Target, a bacterial limiting CO2-inducible protein B/C beta carbonic anhydrase domain-containing protein: MKKTYAAFKSHGFHDNNTIAATCICRDEISQSLRSVIKHMWGEAFNLSSLAGMFTAGKTGLKAAMHHAPVVDGKERYIFYAIPHIAIEADGRLGICCREGREEESTACGALNAFQKEMASGKLDLTLHGDDMEQSLLKTRLLRDIPYGHVPDLLELTKITQAAIQADIEHILEAVIQKDKCDYGLAAGIQVHGPKANYVWPAACYVVVNGEKIELNI

Starting minibinder, 66 residues: SLNITLEEVEARVYAMTMTEVLVLIVRVQDAIDDLEAEGGGHEREIERLERMLDVLETRFLYVLRN

The predicted pose of the binder on its target:
């Protein structure tokens, strides 16, 4: 995360002129990453639901944008799209046993449940009002999964990262005034290993004065 | 022990799934950590494992980004 922060700063994004916004799973094991981002930028809007899915939508994004400072005639935003997955030393996906802990941690629980449902062949796509976040997660991710394919949990996490990024990008195209707004996006996968957490970057770029600049991180 | 050589990783990495690459990354990192915990005398093996890790991480990032 330090390299991405330094790269954003080199393009004019600072904690006093930028609003950070996160699509990071609410799971407790993932919250240390959100805390680091909040520390770097001072404040971070939560745009997500389970697994980091972008459920805030256009209205939620616009609400966050009303709080943006205007510095040198510009509003500045940094978006993070980082779902998570645990991996054990023996290669099991979705489970993490940390030294000194009695219980296994699961991550991501929502994606693990969806993956198992797909693998069972009994996929329920009903929108359940008492489980709306999971229902929406399944419907959204299935759009990006080829018919008849059942991804493993890591592949599903990559699909989730791409979906979050695409949904953020789609809404930004609808609401951003390019002559008044600059933004950056950092996307990746947080992996909870047996001894440490790691963030593997998938995409990192800024849009400054309407020009997209890929950051090589 | 890992039961795989640097040459074998270099030969096989493009045929491995993303999950297989990540699993091996975790195993290689654990092996490095274990050797470092034992102290001196493992510098050559650690250096070889670090090269292996570089090959695997380069591949993992490529697959993640494409």
């Amino acid at each position: 995360m330090k390299k991405t922060y330094a790269a954003f700063k080199s393009h004019g994004f600072h904690d006093n002129n930028t609003i950070a916004a996160t699509c990071i799973c609410r799971d407790e094991i993932s919250q240390s990453l959100r805390s680091v981002i909040k520390h770097m930028w001072g404040e971070a809007f939560n745009l997500s639901s389970l697994a980091g899915m972008f459920t805030a939508g256009k209205t939620g994004l616009k609400a966050a944008m009303h709080h943006a400072p205007v510095v040198d005639g510009k509003e500045r935003y940094i978006f993070y799209a980082i779902p998570h997955i645990a991996i054990e030393a023996d290669g099991r996906l979705g489970i993490c046993c940390r030294e000194g802990r009695e219980e296994e941690s699961t991550a991501c629980g929502a994606l693990n449940a969806f993956q198992k449902e797909m693998a069972s062949g009994k996929l329920d796509l009903t929108l359940h009002g008492d489980d709306m976040e999971q229902s929406l997660l399944k419907t959204r991710l299935l759009r990006d999964i080829p018919y008849g394919h059942v991804p493993d949990l890591l592949e599903l996490t990559k699909i989730t990262q791409a979906a979050i990024q695409a949904d953020i990008e789609h809404i930004l195209e609808a609401v951003i005034q390019k002559d008044k707004c600059d933004y950056g996006l950092a996307a990746g996968i947080q992996v909870h290993g047996p001894k440490a957490n790691y963030v593997w970057p998938a995409a990192c770029y800024v849009v400054v004065n309407g020009e997209k600049i890929e950051l090589n991180i | 022990s890992l039961n795989i050589t640097l040459e074998e990783v270099e030969a096989r990495v493009y045929a491995m799934t993303m999950t297989e690459v990540l699993v091996l990354i975790v195993r290689v990192q654990d092996a490095i950590d274990d050797l470092e915990a034992e102290g001196g005398g493992h510098e050559r093996e650690i250096e070889r494992l670090e090269r292996m890790l570089d090959v695997l991480e380069t591949r993992f990032l490529y697959v993640l980004r494409n």

The site spans target strands carrying Ile87, Ile189, Val191 and Trp200, a helix carrying Leu154 and Lys158, and nearby loops. The binder's second helix runs from Leu154 past Ile87 to the Pro194–Lys195 loop, while its third helix lies against Trp200, Pro201 and Ala202. All changes are in the binder, and every residue numbered above 66 belongs to the target. The structures and binding effects described here are computed, not measured.

I25E/R65K leaves the design a far weaker predicted binder than the start. The mutant cannot be placed reliably on the target. Originally, Ile25 rests against target Trp200, while Arg65 contacts Ala202 and hydrogen-bonds to the backbone of Pro201 and Ile217. Glutamate puts a charge against an aromatic ring, and lysine lacks arginine's broad spread of hydrogen-bond donors, so either change could be responsible.

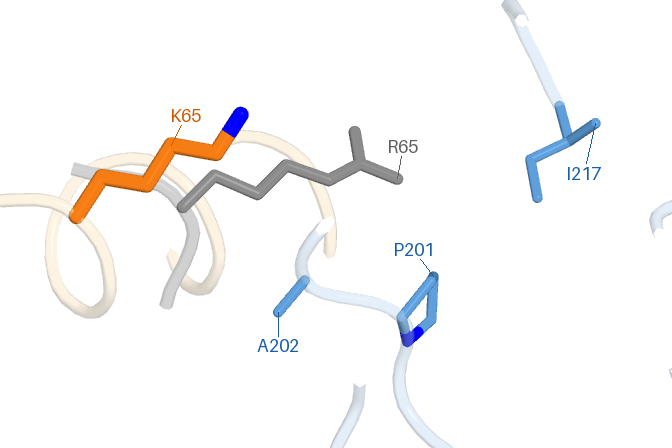
R65K beside target Pro201, Ala202 and Ile217, with the old side chain in gray, the new one in orange and target residues in blue. Only one of the repeated predictions is pictured each time, with dashes for its possible hydrogen bonds; the text follows the consensus of the predictions, so the two can differ.

With D34S/F60Y, predicted binding comes out far weaker than for the running best, and no dependable binding mode emerges. Serine cannot make Asp34's salt bridge to target Lys195, and tyrosine adds a polar hydroxyl where Phe60 meets target Trp200. Their separate effects are unknown.

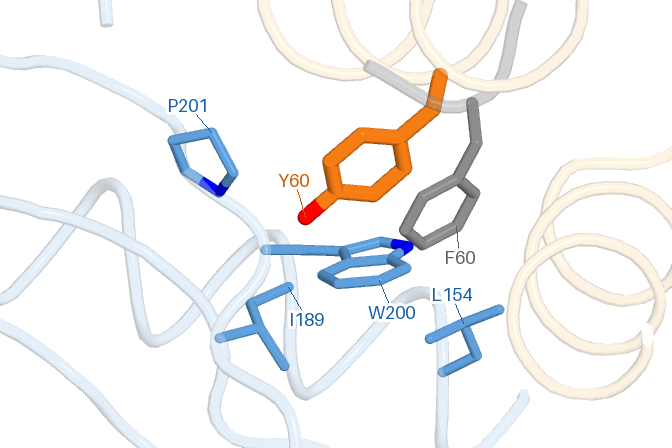
F60Y among target Leu154, Ile189, Trp200 and Pro201.

In this model, R65Y appears to leave the binder much worse at binding the target. This change alone is enough to make the placement uncertain. A rigid ring with one hydroxyl probably cannot reproduce arginine's hydrogen bonds to the target backbone.

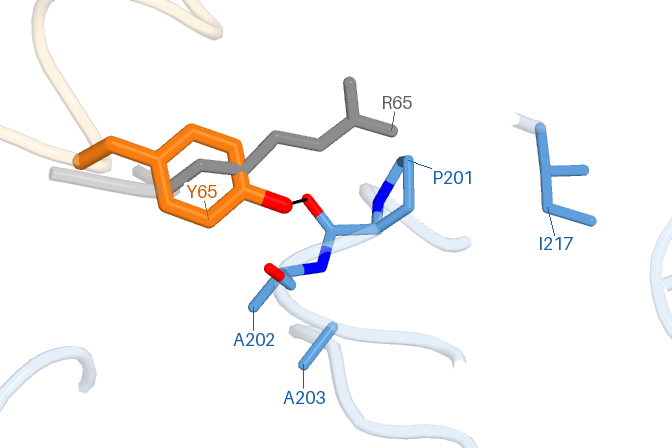
R65Y near target Pro201, Ala202, Ala203 and Ile217.

L22W is flagged by the prediction as probably looser than the running best. Leu22 nestles among target Ile87, Leu154 and Val191. Tryptophan gives up Leu154, reaches Gly193 and Tyr198, and hydrogen-bonds to the Glu88 backbone. Other contacts form farther along the helix, but binder Met18 loses Lys158, and Thr19 loses Leu93 and Asp152. The bulky ring seems to fit only at the expense of these neighbours.

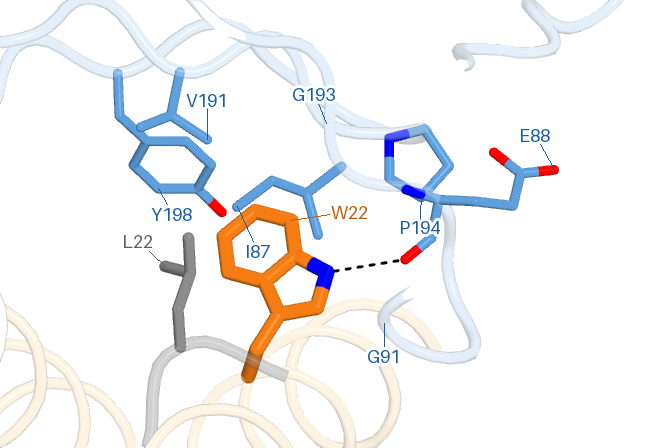
L22W with target residues including Ile87, Glu88, Val191 and Tyr198.

For E57F, the computed verdict is a large loss. Glu57 lies against target Trp200, which might seem a good partner for phenylalanine, yet the mutant yields no trustworthy complex. The position may need a flexible or polar side chain, though the contacts do not settle this.

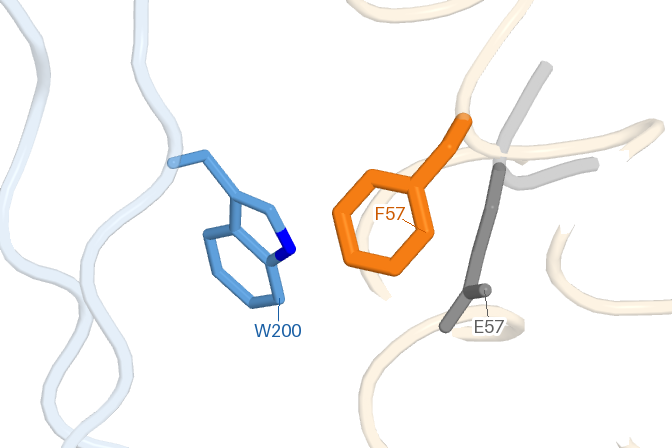
E57F next to target Trp200.

V23T/L61E leaves the design a weaker binder in the prediction. Val23 sits against target Gly91, whereas Thr23 only grazes Ala89. Leu61 covers target Trp200 and Pro201, whereas Glu61 keeps just Trp200. The binder shifts, picking up loop contacts while Met18 comes away from Leu154 and Lys158. A carboxylate on a nonpolar patch is a plausible cause, but L61E is not tested alone.

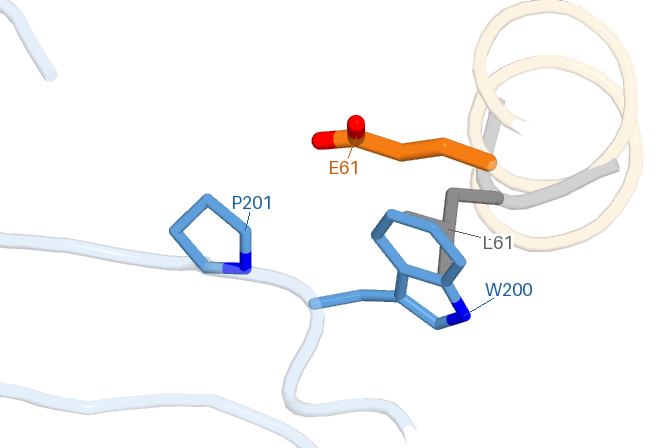
L61E by target Trp200 and Pro201, with the old binder superimposed on the new pose.

With V63M, modelled binding comes out stronger than for the running best. Both residues make a backbone hydrogen bond to target Lys158, and neighbouring Leu64 now also presses against that lysine. Methionine gains no contact of its own, so the benefit may be indirect, perhaps from its greater preference for a helix. V63M is carried forward.

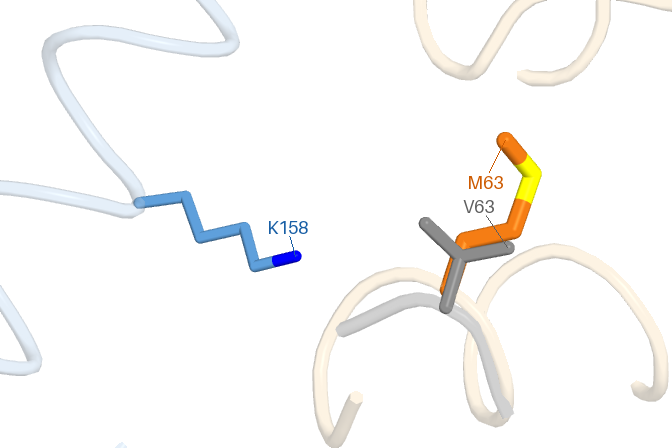
V63M beside target Lys158.

In this model, M18Y/R65Y appears to make the binder far worse at engaging the target. No reliable arrangement is found. Tyrosine replaces the flexible Met18 against target Leu154 and Lys158, and Arg65's hydrogen-bonding group is removed again. R65Y does comparable damage alone, so little can be concluded about M18Y.

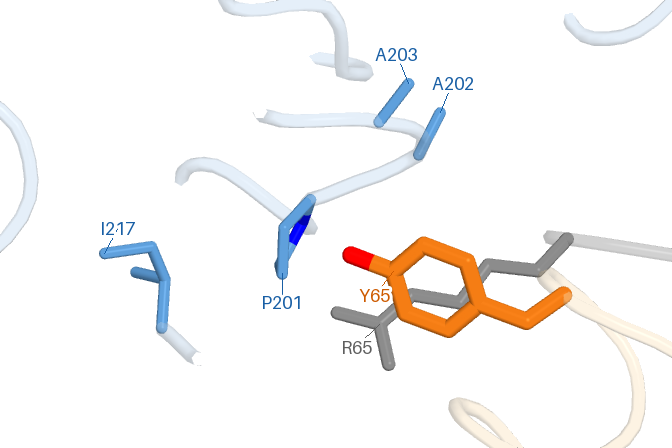
R65Y with target Pro201, Ala202, Ala203 and Ile217.

The prediction flags L64Y as probably looser than the running best. Leu64 fits among target Lys158, Ile189, Trp200 and Ala202. Tyrosine adds hydrogen bonds with Lys158 and Gln161 but loses Trp200. Elsewhere, binder Asp30 and Asp33 gain hydrogen bonds to Tyr198, while Met18 and Val26 lose packing. The new polar contacts apparently do not repay the disturbed nonpolar fit.

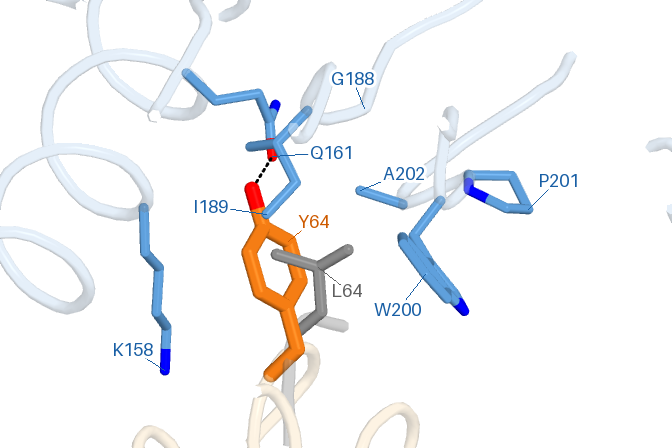
L64Y among target residues including Lys158, Gln161, Ile189 and Trp200.

For R27E, the predicted verdict is a large loss. Arg27 only brushes target Asp90, Glu27 has no lasting target contact, and binder Asp30 even gains a salt bridge to Lys195. The contacts do not explain the result. One possibility is that reversing the charge near Asp90 turns a longer-range attraction into repulsion.

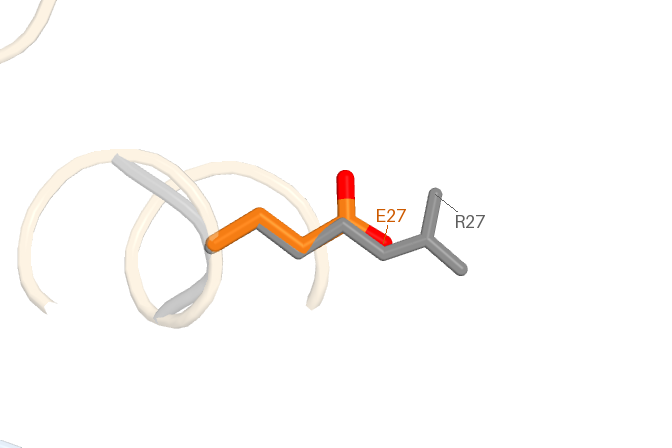
R27E, with the old binder superimposed on the new pose and no target residue near enough to draw.

Q29Y leaves the design a stronger predicted binder. Gln29 scarcely reaches target Tyr198, while Tyr29 settles against it, and the broad contact between aromatic side chains probably supplies the gain. Binder Leu22 also reaches Trp200, Glu57 trades its packing there for a hydrogen bond, and Val26 loosens from Ile87. Q29Y joins V63M in the running best.

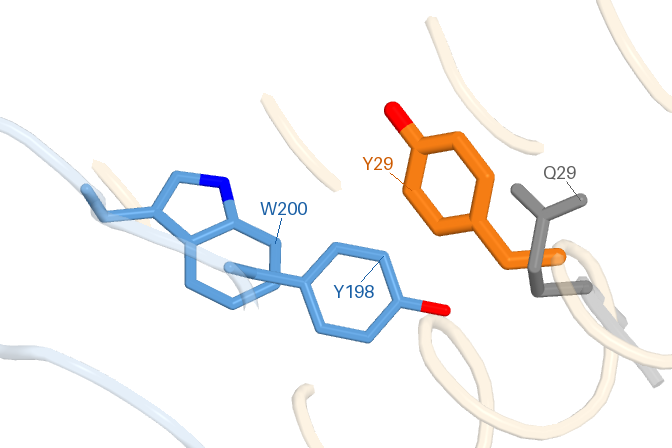
Q29Y near target Tyr198 and Trp200.

With V26Y/R65L, computed binding comes out far weaker than for the running best, and the binder's position becomes uncertain. Val26 lightly contacts target Ile87, Gly193, Pro194 and Tyr198, a space that tyrosine may overfill. Leucine at 65 has no side-chain donor for the Pro201 backbone. Either change, or both, could account for the loss.

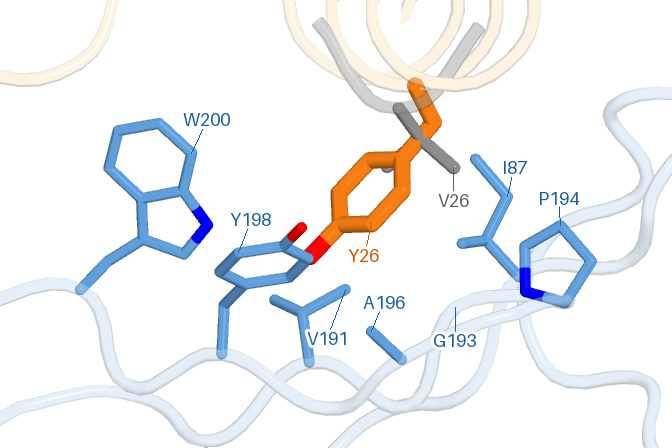
V26Y among target residues including Ile87, Gly193, Pro194 and Tyr198.

In this model, V23T/D30L appears to leave the binder better at binding the target. Thr23 keeps valine's contact with target Gly91 but not with Ile87. Asp30 lies against Lys195, whereas Leu30 covers Pro194 as well, and binder Glu57 loses its hydrogen bond to Trp200. Leucine plausibly suits the proline ring and lysine's hydrocarbon stem, although the gain cannot be assigned to either change. Both are carried forward.

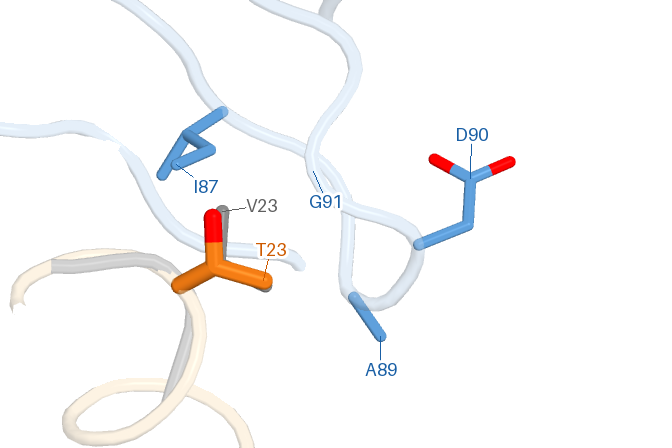
V23T by target Ile87, Ala89, Asp90 and Gly91.

T23Q/L64V is flagged as probably indistinguishable from the running best in predicted binding. Gln23 stays against target Gly91 and adds a hydrogen bond to its backbone. The smaller Val64 retains Ile189, Trp200 and Ala202 but loses Lys158. Both changes may be harmless, or their effects may cancel. Neither is kept.

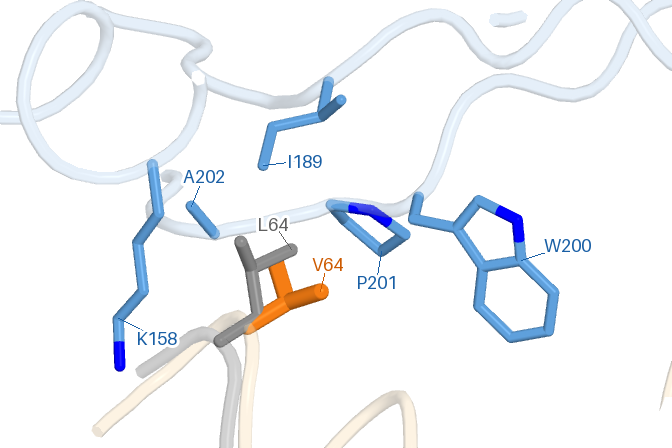
L64V among target Lys158, Ile189, Trp200, Pro201 and Ala202.

For R65W, the modelled verdict is a large loss. Tryptophan keeps a hydrogen bond to the target's Pro201 backbone and spreads onto Gln161, Gly188 and Ile189, but arginine's bond to Ile217 disappears. Binder Leu64 also loses Trp200, Met18 loses Lys158, and Thr19 loses its bond to Asp152. Extra surface seems a poor substitute for arginine's reach and hydrogen-bond geometry.

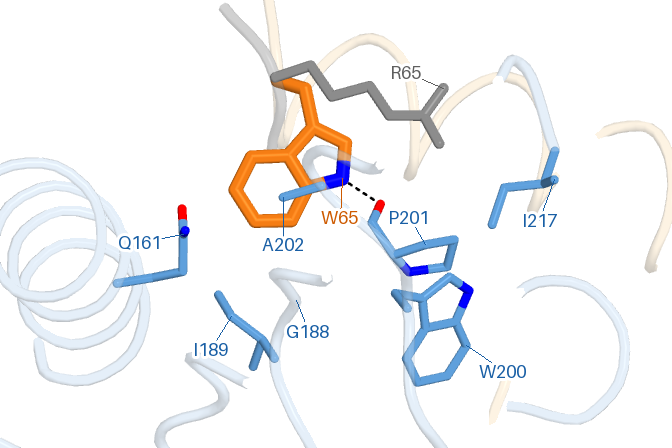
R65W with target residues including Gln161, Ile189, Pro201 and Ile217.

T19R leaves the design an about equally good binder, as predicted. Both side chains contact target Leu93, and arginine exchanges threonine's hydrogen bond to Asp152 for one to the Gly91 backbone. The exchange appears roughly even, and Thr19 stays.

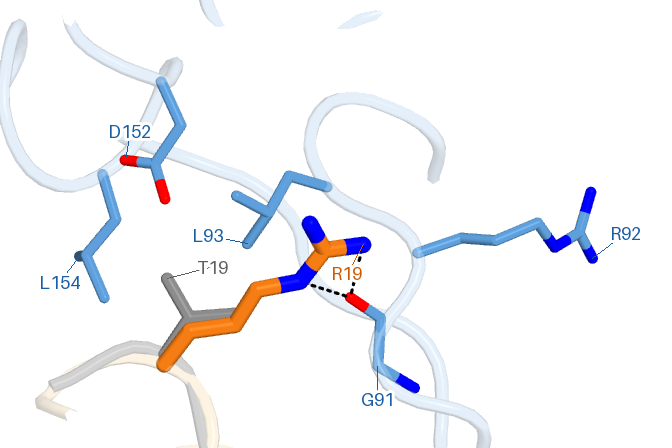
T19R near target Gly91, Arg92, Leu93, Asp152 and Leu154.

With N66E, expected binding comes out about equal to the running best. Asn66, at the binder's C-terminus, only skims target Lys158, while Glu66 makes a backbone hydrogen bond with it. Such a bond may be worth little at a chain end that is likely to be mobile. The change is not kept.

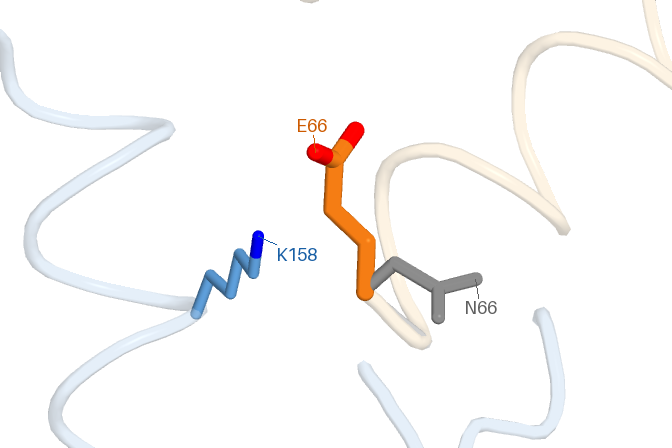
N66E beside target Lys158.

The best design overall carries V23T/Q29Y/D30L/V63M, has a confidently modelled interface, and is predicted to bind far better than the start: SLNITLEEVEARVYAMTMTEVLTLIVRVYLAIDDLEAEGGGHEREIERLERMLDVLETRFLYMLRN

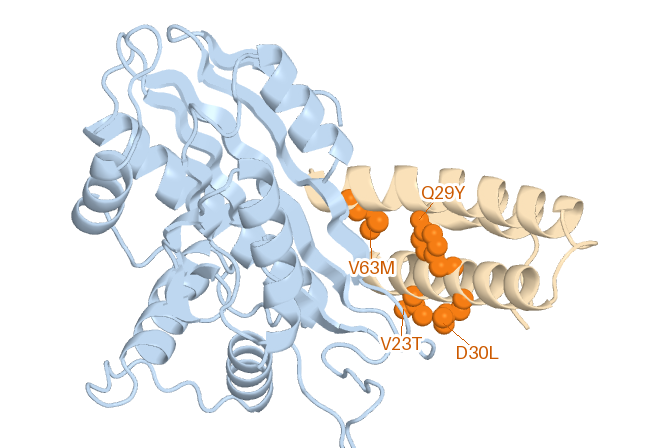
The whole final complex, with the target in pale blue, the binder in pale orange and the side chains that differ from the start as orange spheres.

The predictions favor a largely nonpolar two-helix face with arginine at binder position 65, where it hydrogen-bonds to the target backbone at Pro201 and Ile217. Every mutant lacking that arginine fares far worse, though only tyrosine and tryptophan are tested alone. Target Trp200 is surrounded by binder Ile25, Glu57, Phe60, Leu61 and Leu64, while Met18 and Leu22 cover the patch around Leu154 and Ile87. Aliphatic side chains are preferred to large rings at 22 and 64, and glutamate to phenylalanine at 57.

Around this core, the predictions favor tyrosine at 29 against target Tyr198, methionine at 63 near Lys158, and leucine at 30 over Pro194 and Lys195, the last tested only together with Thr23. Positions 19 and 66 each accept another polar residue. They argue against replacing Arg65, making position 27 acidic or putting aromatic rings at 22, 57 or 64 and, less certainly, against carboxylates at 25 or 61. Added contacts tend not to help when they displace the packing already in place.